# Minibinder edits against a Sphingomonadales general stress protein

The target is a general stress protein from Sphingomonadales.

Target sequence: MFMTDTEALKHKFWKALDDSPFVFLQQDSEPGTAVPMTAQLDKDANHAIWFFGRRSSALARGGAVTATFAGKGHEMFARFSGVLSEEPSRERLDQFWGKPVEAWYPQGKQDPELILLRMDLGQAEIWNSDLGFLDTARMLFGFDMLDEAKQEHTETML

Starting binder: MVTLSRPNPDGDDDDPVVYTVSKEDATLEDLLEMVREFFKANGLDPDEEDVESFVLMILMLLAQ

Backbone model:
Amino acid sequence: MFMTDTEALKHKFWKALDDSPFVFLQQDSEPGTAVPMTAQLDKDANHAIWFFGRRSSALARGGAVTATFAGKGHEMFARFSGVLSEEPSRERLDQFWGKPVEAWYPQGKQDPELILLRMDLGQAEIWNSDLGFLDTARMLFGFDMLDEAKQEHTETML
Amino acid sequence: MVTLSRPNPDGDDDDPVVYTVSKEDATLEDLLEMVREFFKANGLDPDEEDVESFVLMILMLLAQ
Repeated sequence: MFMTDTEALKHKFWKALDDSPFVFLQQDSEPGTAVPMTAQLDKDANHAIWFFGRRSSALARGGAVTATFAGKGHEMFARFSGVLSEEPSRERLDQFWGKPVEAWYPQGKQDPELILLRMDLGQAEIWNSDLGFLDTARMLFGFDMLDEAKQEHTETML
Repeated sequence: MVTLSRPNPDGDDDDPVVYTVSKEDATLEDLLEMVREFFKANGLDPDEEDVESFVLMILMLLAQ
């Protein structure tokens, strides 16, 4: 029998996020509203996640945020916190700038609405499950289906 | 209640496309269809696994 290792589960989380980089991002000051965002990742910088956004958006004001993630294959799940702020590095912007992003900014890198946001990561709840879509959905709606599932769970600093 | 929003590609950033979901009002089929519409409105062609992952994220938000 193998014990779940926090570092192994964190590694699986980063891989799952890289494979399907969509999260819902919620400002802690604006409960009840979540925005789907695409995470920009740097494998050498596991303390932060970046997002392209628009300066006119509420997210551009920064502050405490909570992200919600369910990975492709429905096996990896996370809820994690952080602090959102404008990324000052032009080199970071250049690193993440590419074809999918260009479609949202007609004036390119000089678009006045373009902002790169950095989420400095804090606490996370990460878990792994082999339930499949329907059983996971039923569990989240309040049916208890856990007694036959393999689940791994940790709470950690990212 | 969970409110989902996305940038409006045909409008300005002050007019996002907004979806509102409550646990008592939504069925799983309703959520699947709403997410499919959301992806299509953003010019995406998701497979069903992507749609299902989004639905699970919405359910996680509703469960908190």

All structures and effects on binding described here come from computation, and none has been measured.

## The Lys72 edge and the long loop

Glu49Met, in the binder's second helix, is predicted to destabilize the complex. In the starting design, Glu49 rests against target Lys72 and hydrogen bonds to the backbone of target Gly73, while its own backbone bonds to target His74. The mutant cannot be placed on the target with confidence. Methionine keeps the length but lacks the charge and the oxygen atoms, which probably suit this polar loop. The starting design remains the template, the best design so far and the base for the next mutant.

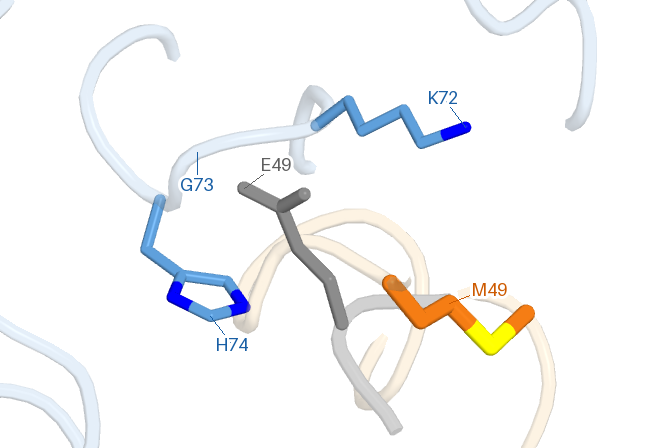
Glu49Met, overlaid on the earlier design's pose near target Lys72, Gly73 and His74, with the old side chain in gray, the new one in orange and the target's residues in blue. Each close-up shows one of several predicted models, with close polar atoms joined by dashes; the text follows the consensus of the predictions, so the two can differ.

Pro9Arg, in the long loop after the binder's first strand, is predicted to stabilize the complex. Neither proline nor arginine makes a lasting contact with the target here. Elsewhere, binder Gln64 gains a hydrogen bond to target Arg79, and binder Glu49 loses its backbone bond to target His74. Removing proline may free the loop, but the contacts offer no clear explanation. This mutant becomes the template.

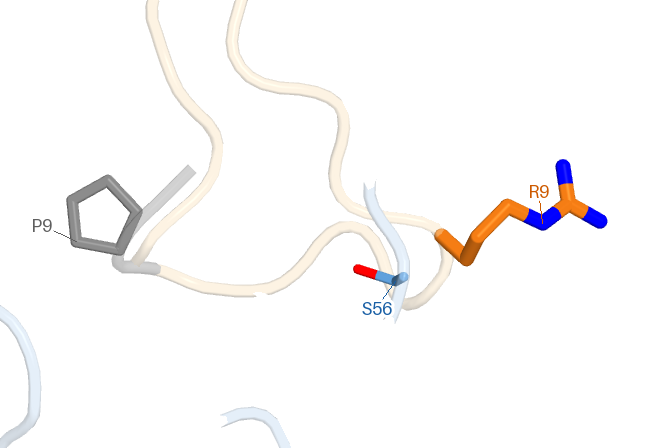
Pro9Arg near target Ser56, with the old binder overlaid on the new pose.

With Asp47Asn, the complex is predicted to be strongly destabilized. Binder Asp47, in the loop before the second helix, forms a salt bridge with target Lys72. Asparagine has almost the same shape but no charge, and the mutant has no reliable docked position. The negative charge therefore seems to be what matters, and Asp47 stays.

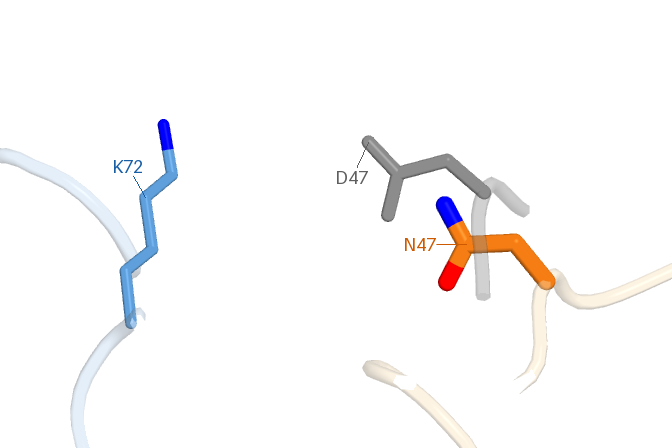
Asp47Asn beside target Lys72.

## Hydrophobic patches and their margins

Leu4Phe+Pro7Leu+Leu59Ile is predicted to destabilize the complex by a large margin. In the template, Leu4 of the first strand touches target Phe24, Pro7 in the loop has no persistent partner, and Leu59 of the second helix lies against target Ala137, Leu140 and Phe141. The mutant's placement is too uncertain to give new contacts. Isoleucine branches closer to the backbone than leucine and may fit that helical surface poorly, but this mutant cannot separate the three edits. The template is unchanged.

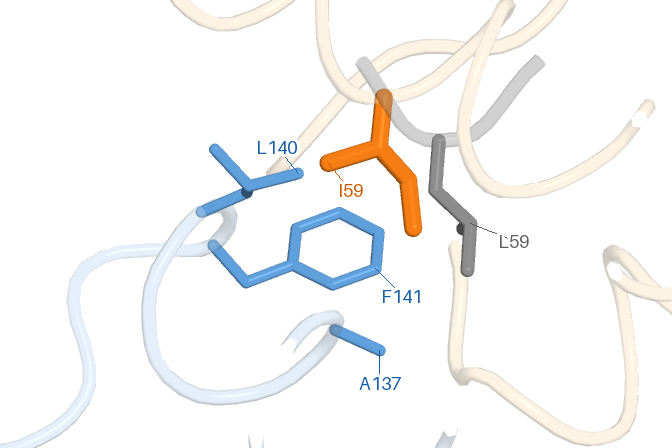
Leu59Ile among target Ala137, Leu140 and Phe141.

Asn42Met is predicted to destabilize the complex. Asn42, in the binder's first helix, leans on target Trp104. Methionine might seem a natural partner for an aromatic ring, yet no dependable binding arrangement emerges. A short polar side chain may fit this spot better, although the one contact does not establish why. The edit is dropped.

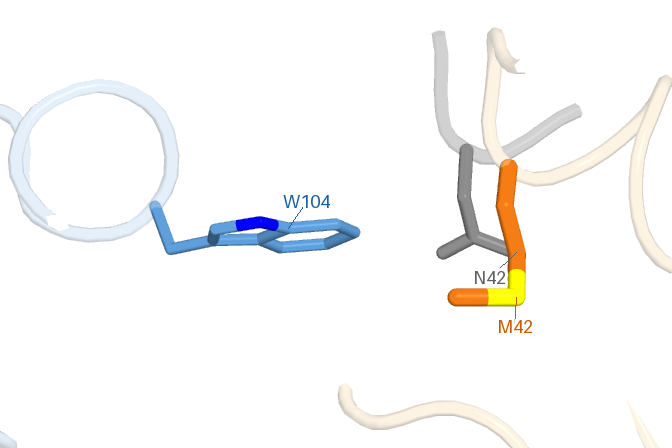
Asn42Met next to target Trp104.

The edit Val2Ile has a destabilizing predicted effect on the complex. Val2, at the start of the binder's first strand, only grazes target Gly32. Isoleucine adds a single carbon, and the mutant's position on the target becomes uncertain. So faint a contact does not account for the result. The template keeps valine.

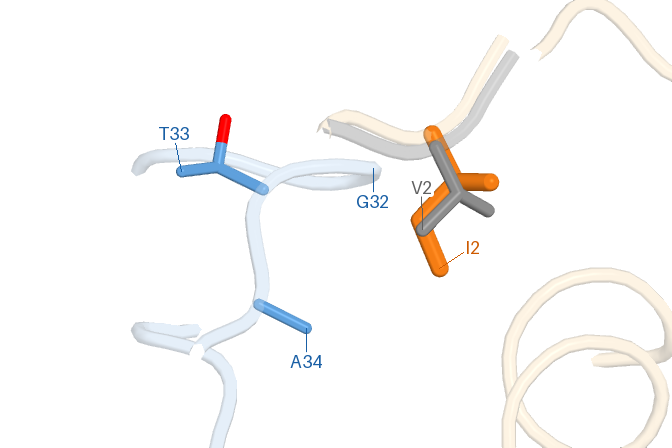
Val2Ile near target Gly32, Thr33 and Ala34.

Met60Tyr is predicted to destabilize the complex severely. Met60, in the second helix, nestles among target Thr68, Phe69, Phe77, Trp127 and Leu140, and its backbone hydrogen bonds to target Arg79. The mutant does not dock convincingly. Flexible methionine can follow the shape of such a pocket, whereas tyrosine's rigid ring and hydroxyl probably cannot be accommodated. Met60 is retained.

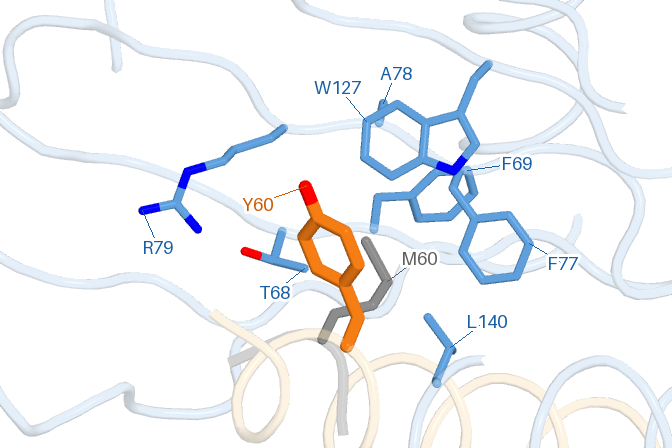
Met60Tyr with target Thr68, Phe69, Phe77, Ala78, Arg79, Trp127 and Leu140.

## The two ends of the binder

Thr3Ser+Ser5Gly+Ala63Asn is predicted to stabilize the complex. In the first strand, Ser3 keeps the backbone hydrogen bonds that Thr3 makes with target Gly32 and Ala34. In the loop, Ser5 brushes target Ala34, Val35 and Pro36, while Gly5 brushes just Ala34 and Pro36.

The larger change is at the end of the second helix. Ala63 hardly reaches target Leu140, but Asn63 hydrogen bonds to that residue's backbone and sits against both it and target Phe143. Binder Lys23 also gains contact with target Phe143, and binder Leu61 with target Gln26. An amide suits an exposed backbone group, so Asn63 is a plausible contributor, though its share is not isolated. All three edits enter the template.

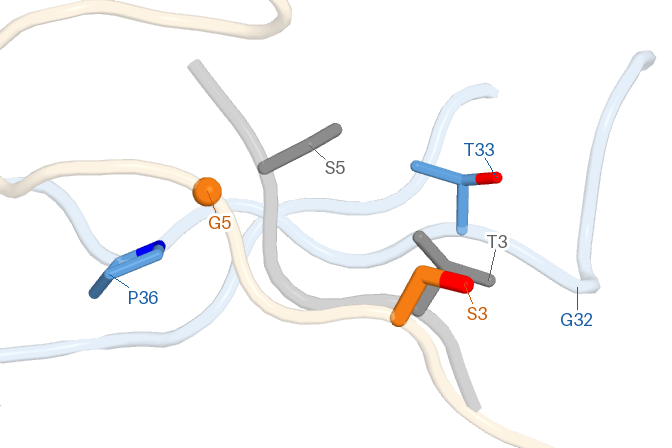
Thr3Ser and Ser5Gly near target Gly32, Thr33 and Pro36.

Pro7Leu, now made by itself, is predicted to stabilize the complex. In this template, binder Pro7 only skims target Pro36 and Trp104. Leu7 reaches a hydrophobic patch formed by target Phe22, Pro36 and Met37. Its neighbour Asn8 gains a backbone-to-backbone hydrogen bond with target Pro36 and another bond to the backbone of target Thr38.

Leucine probably anchors the loop along this target strand. That appears to outweigh the loss of binder Lys23's contact with target Phe143, binder Leu31's with target Phe141, and binder Glu49's bond to target Gly73. Leu7 is carried forward.

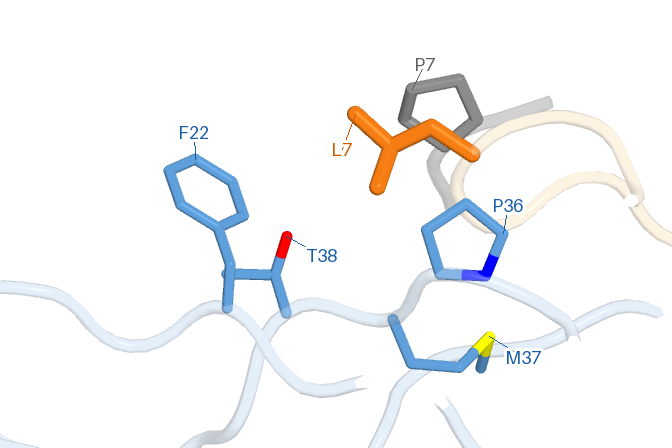
Pro7Leu against target Phe22, Pro36, Met37 and Thr38.

## The second helix

Glu52Ala is predicted to destabilize the complex greatly. Binder Glu52 lies against target His74 and Phe133, and the alanine mutant has no trustworthy placement. Glutamate offers a carbon stem for the aromatic ring and a polar tip suited to histidine. Alanine favors helices, but is probably too short to serve either partner. Glu52 stays.

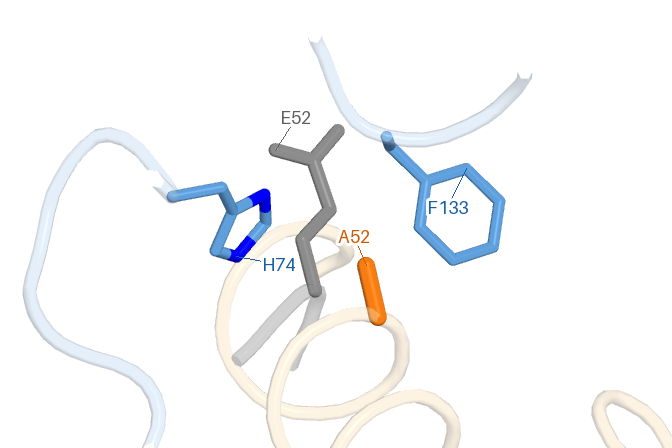
Glu52Ala beside target His74 and Phe133.

A large destabilization of the complex is predicted for Phe54Ile. Binder Phe54 meets target Phe22, Phe24 and Pro36, a cluster of rings well suited to a flat aromatic partner. With isoleucine, the binding geometry is unresolved. Hydrophobicity alone seems insufficient, perhaps because the smaller, branched side chain cannot span the cluster. The edit is set aside.

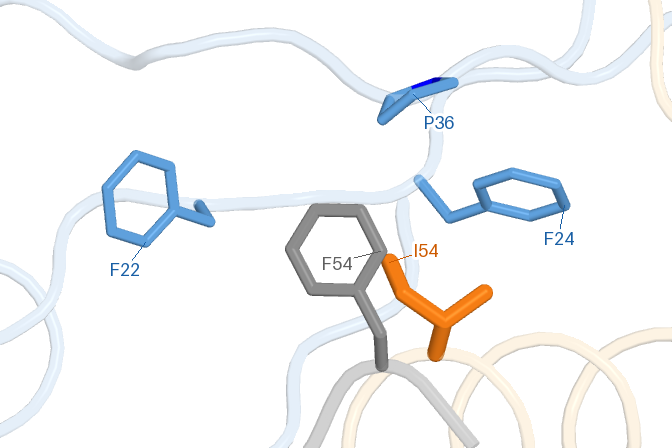
Phe54Ile facing target Phe22, Phe24 and Pro36.

Met57Pro is predicted to destabilize the complex sharply. Binder Met57 reaches across two target strands, touching Phe22, Val23 and Phe24 on one and Thr68, Phe69 and Ala70 on the other. The mutant fails to settle into a credible position. Proline lacks methionine's reach and has no backbone NH to sustain the helix, so it may disturb both the contact and its support. The template keeps Met57.

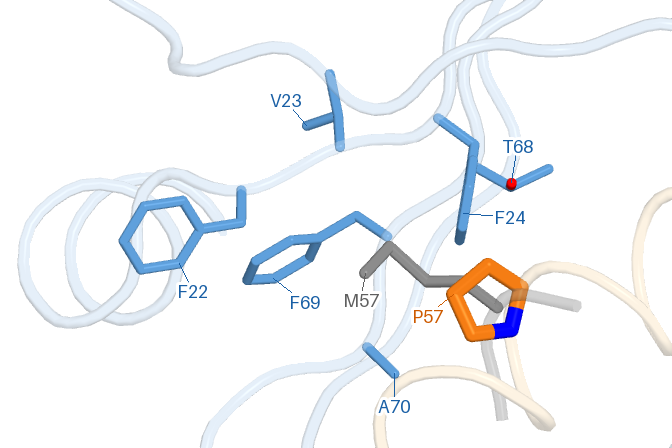
Met57Pro over target Phe22, Val23, Phe24, Thr68, Phe69 and Ala70.

For Glu49Met+Val55Arg+Met57Leu, the prediction is a strongly destabilized complex. In the template, Glu49 touches target Lys72, Val55 touches target Phe133, and Met57 spans the two target strands. No new contacts can be assigned reliably. Glu49Met has already fared poorly alone, Val55Arg brings charge to a hydrophobic contact, and Met57Leu substitutes a shorter, branched side chain. Any of them could contribute, and none is kept.

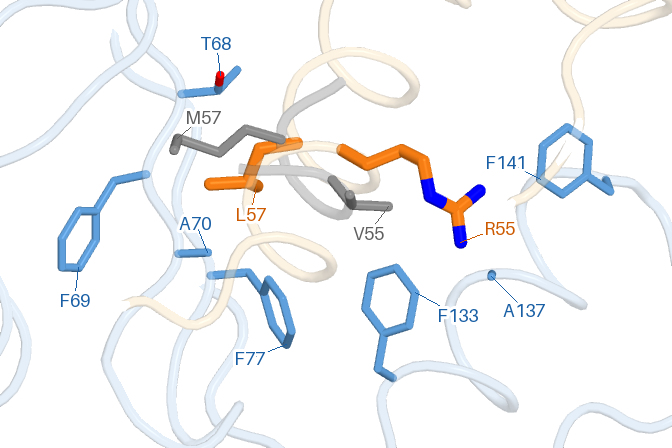
Met57Leu and Val55Arg with target Thr68, Phe69, Ala70, Phe77, Phe133, Ala137 and Phe141.

## Around target Phe24 and Pro36

Leu4Phe, as a single edit, is predicted to stabilize the complex. Binder Leu4 touches target Phe24, and Phe4 keeps that contact while extending to target Pro36. The broader ring probably covers this patch more fully. Binder Lys23 and Asn63 pick up contact with target Phe143, and binder Phe39 with target Phe22, while binder Gly5 loses a backbone bond to target Ala34. The mutant becomes the template.

Leu4Phe and Pro7Leu have now each helped separately. This points to Leu59Ile as the likely liability in their earlier combination, although the template was different and that edit has not been tried alone.

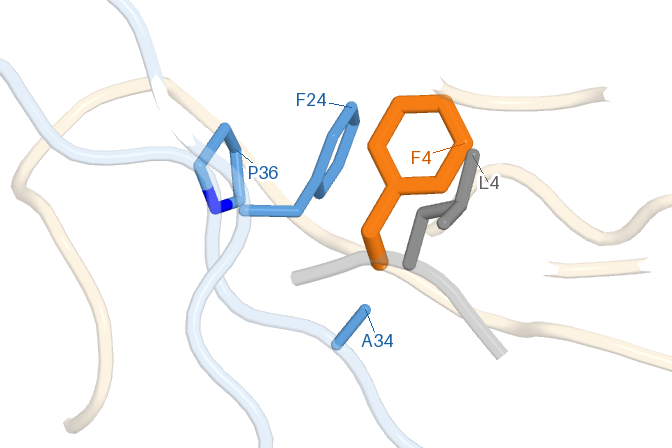
Leu4Phe near target Phe24, Ala34 and Pro36.

Met57Tyr is predicted to destabilize the complex substantially. Binder Met57 still occupies its site between target Phe24 and Thr68, Phe69 and Ala70, whereas the tyrosine mutant cannot be positioned with any certainty. Taken with the proline and leucine mutants, this suggests that the site prefers a long, slender, flexible side chain, though the leucine evidence is confounded by other edits. Methionine remains.

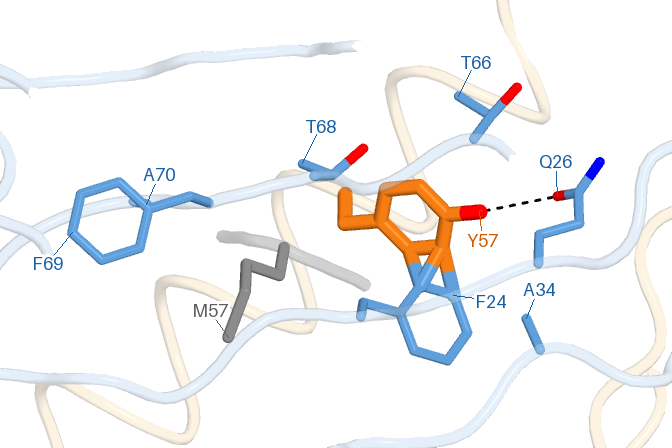
Met57Tyr with target Phe24, Gln26, Ala34, Thr66, Thr68, Phe69 and Ala70.

Leu7Gln+Gly11Leu+Ile58Leu is predicted to destabilize the complex markedly. In the binder's loop, Gln7 keeps the contact with target Pro36 and adds a hydrogen bond to target Thr38, but gives up Leu7's contacts with target Phe22 and Met37. Gly11's backbone bond to target Ser56 disappears, and Leu11 touches target Thr33 instead. In the second helix, Leu58 meets target Phe24 just as Ile58 does.

Binder Asn8 also loses a hydrogen bond to target Thr38, Arg9 its bond to the backbone of target Trp104, and Asp10 its contact with target Val35. The pattern suggests a displaced loop, through the loss of its hydrophobic anchor, its flexible glycine or both. No single edit can be blamed, and the template stands.

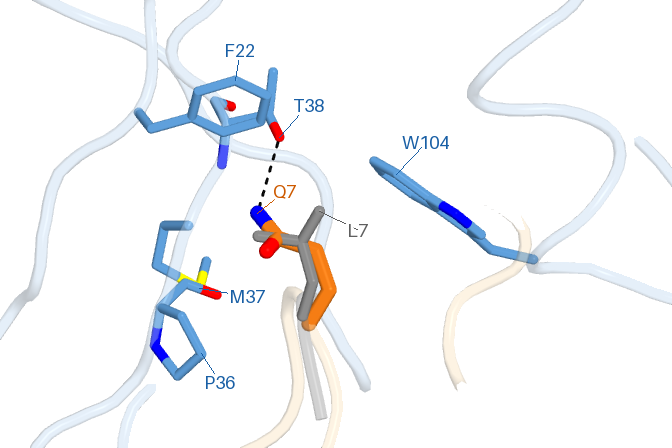
Leu7Gln near target Phe22, Pro36, Met37, Thr38 and Trp104.

## What this target wants from a binder

The best design carries Thr3Ser+Leu4Phe+Ser5Gly+Pro7Leu+Pro9Arg+Ala63Asn. Its complex is predicted to be far more stable than the starting one, and its interface is modelled with confidence.

Final binder: MVSFGRLNRDGDDDDPVVYTVSKEDATLEDLLEMVREFFKANGLDPDEEDVESFVLMILMLLNQ

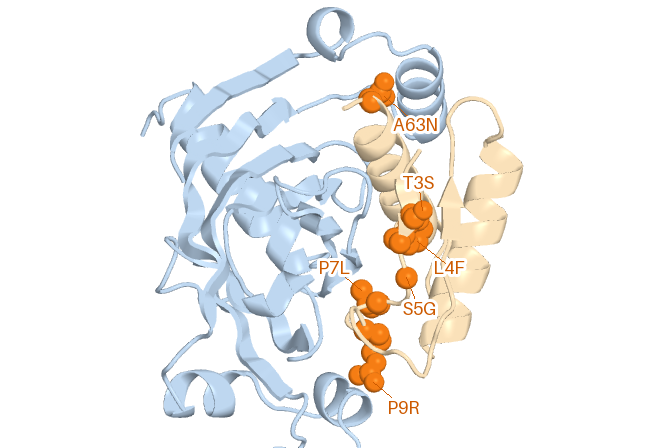
The whole final complex, with the target in pale blue, the binder in pale orange and the side chains that differ from the start as orange spheres.

The predictions favor a closely fitted hydrophobic face on the binder's second helix. That means an aromatic ring at 54 for target Phe22, Phe24 and Pro36, and flexible methionines at 57 and 60 for the strand surface around target Thr68 and Phe69. Binder Leu56 and Leu59 cover the target helix around Ala137, although neither is tested alone.

At the polar edge, the predictions favor a negative charge at binder position 47 for target Lys72, which binder Asp50 also pairs with. They favor glutamate at 49 and 52, beside target Lys72 and His74. Asparagine at 63 can bond to the backbone of target Leu140, though its benefit is seen only alongside other edits.

Near the binder's N terminus, the predictions favor phenylalanine at 4 and leucine at 7 to extend coverage around target Pro36, flanked by backbone hydrogen bonds from positions 3 and 8. Arginine is preferred to proline at 9, for unclear reasons. The changes to avoid are neutralizing Asp47, shortening Glu52, removing the ring at 54, putting proline or tyrosine at 57 or tyrosine at 60, and adding hydrophobic bulk at 2, 42 or 49.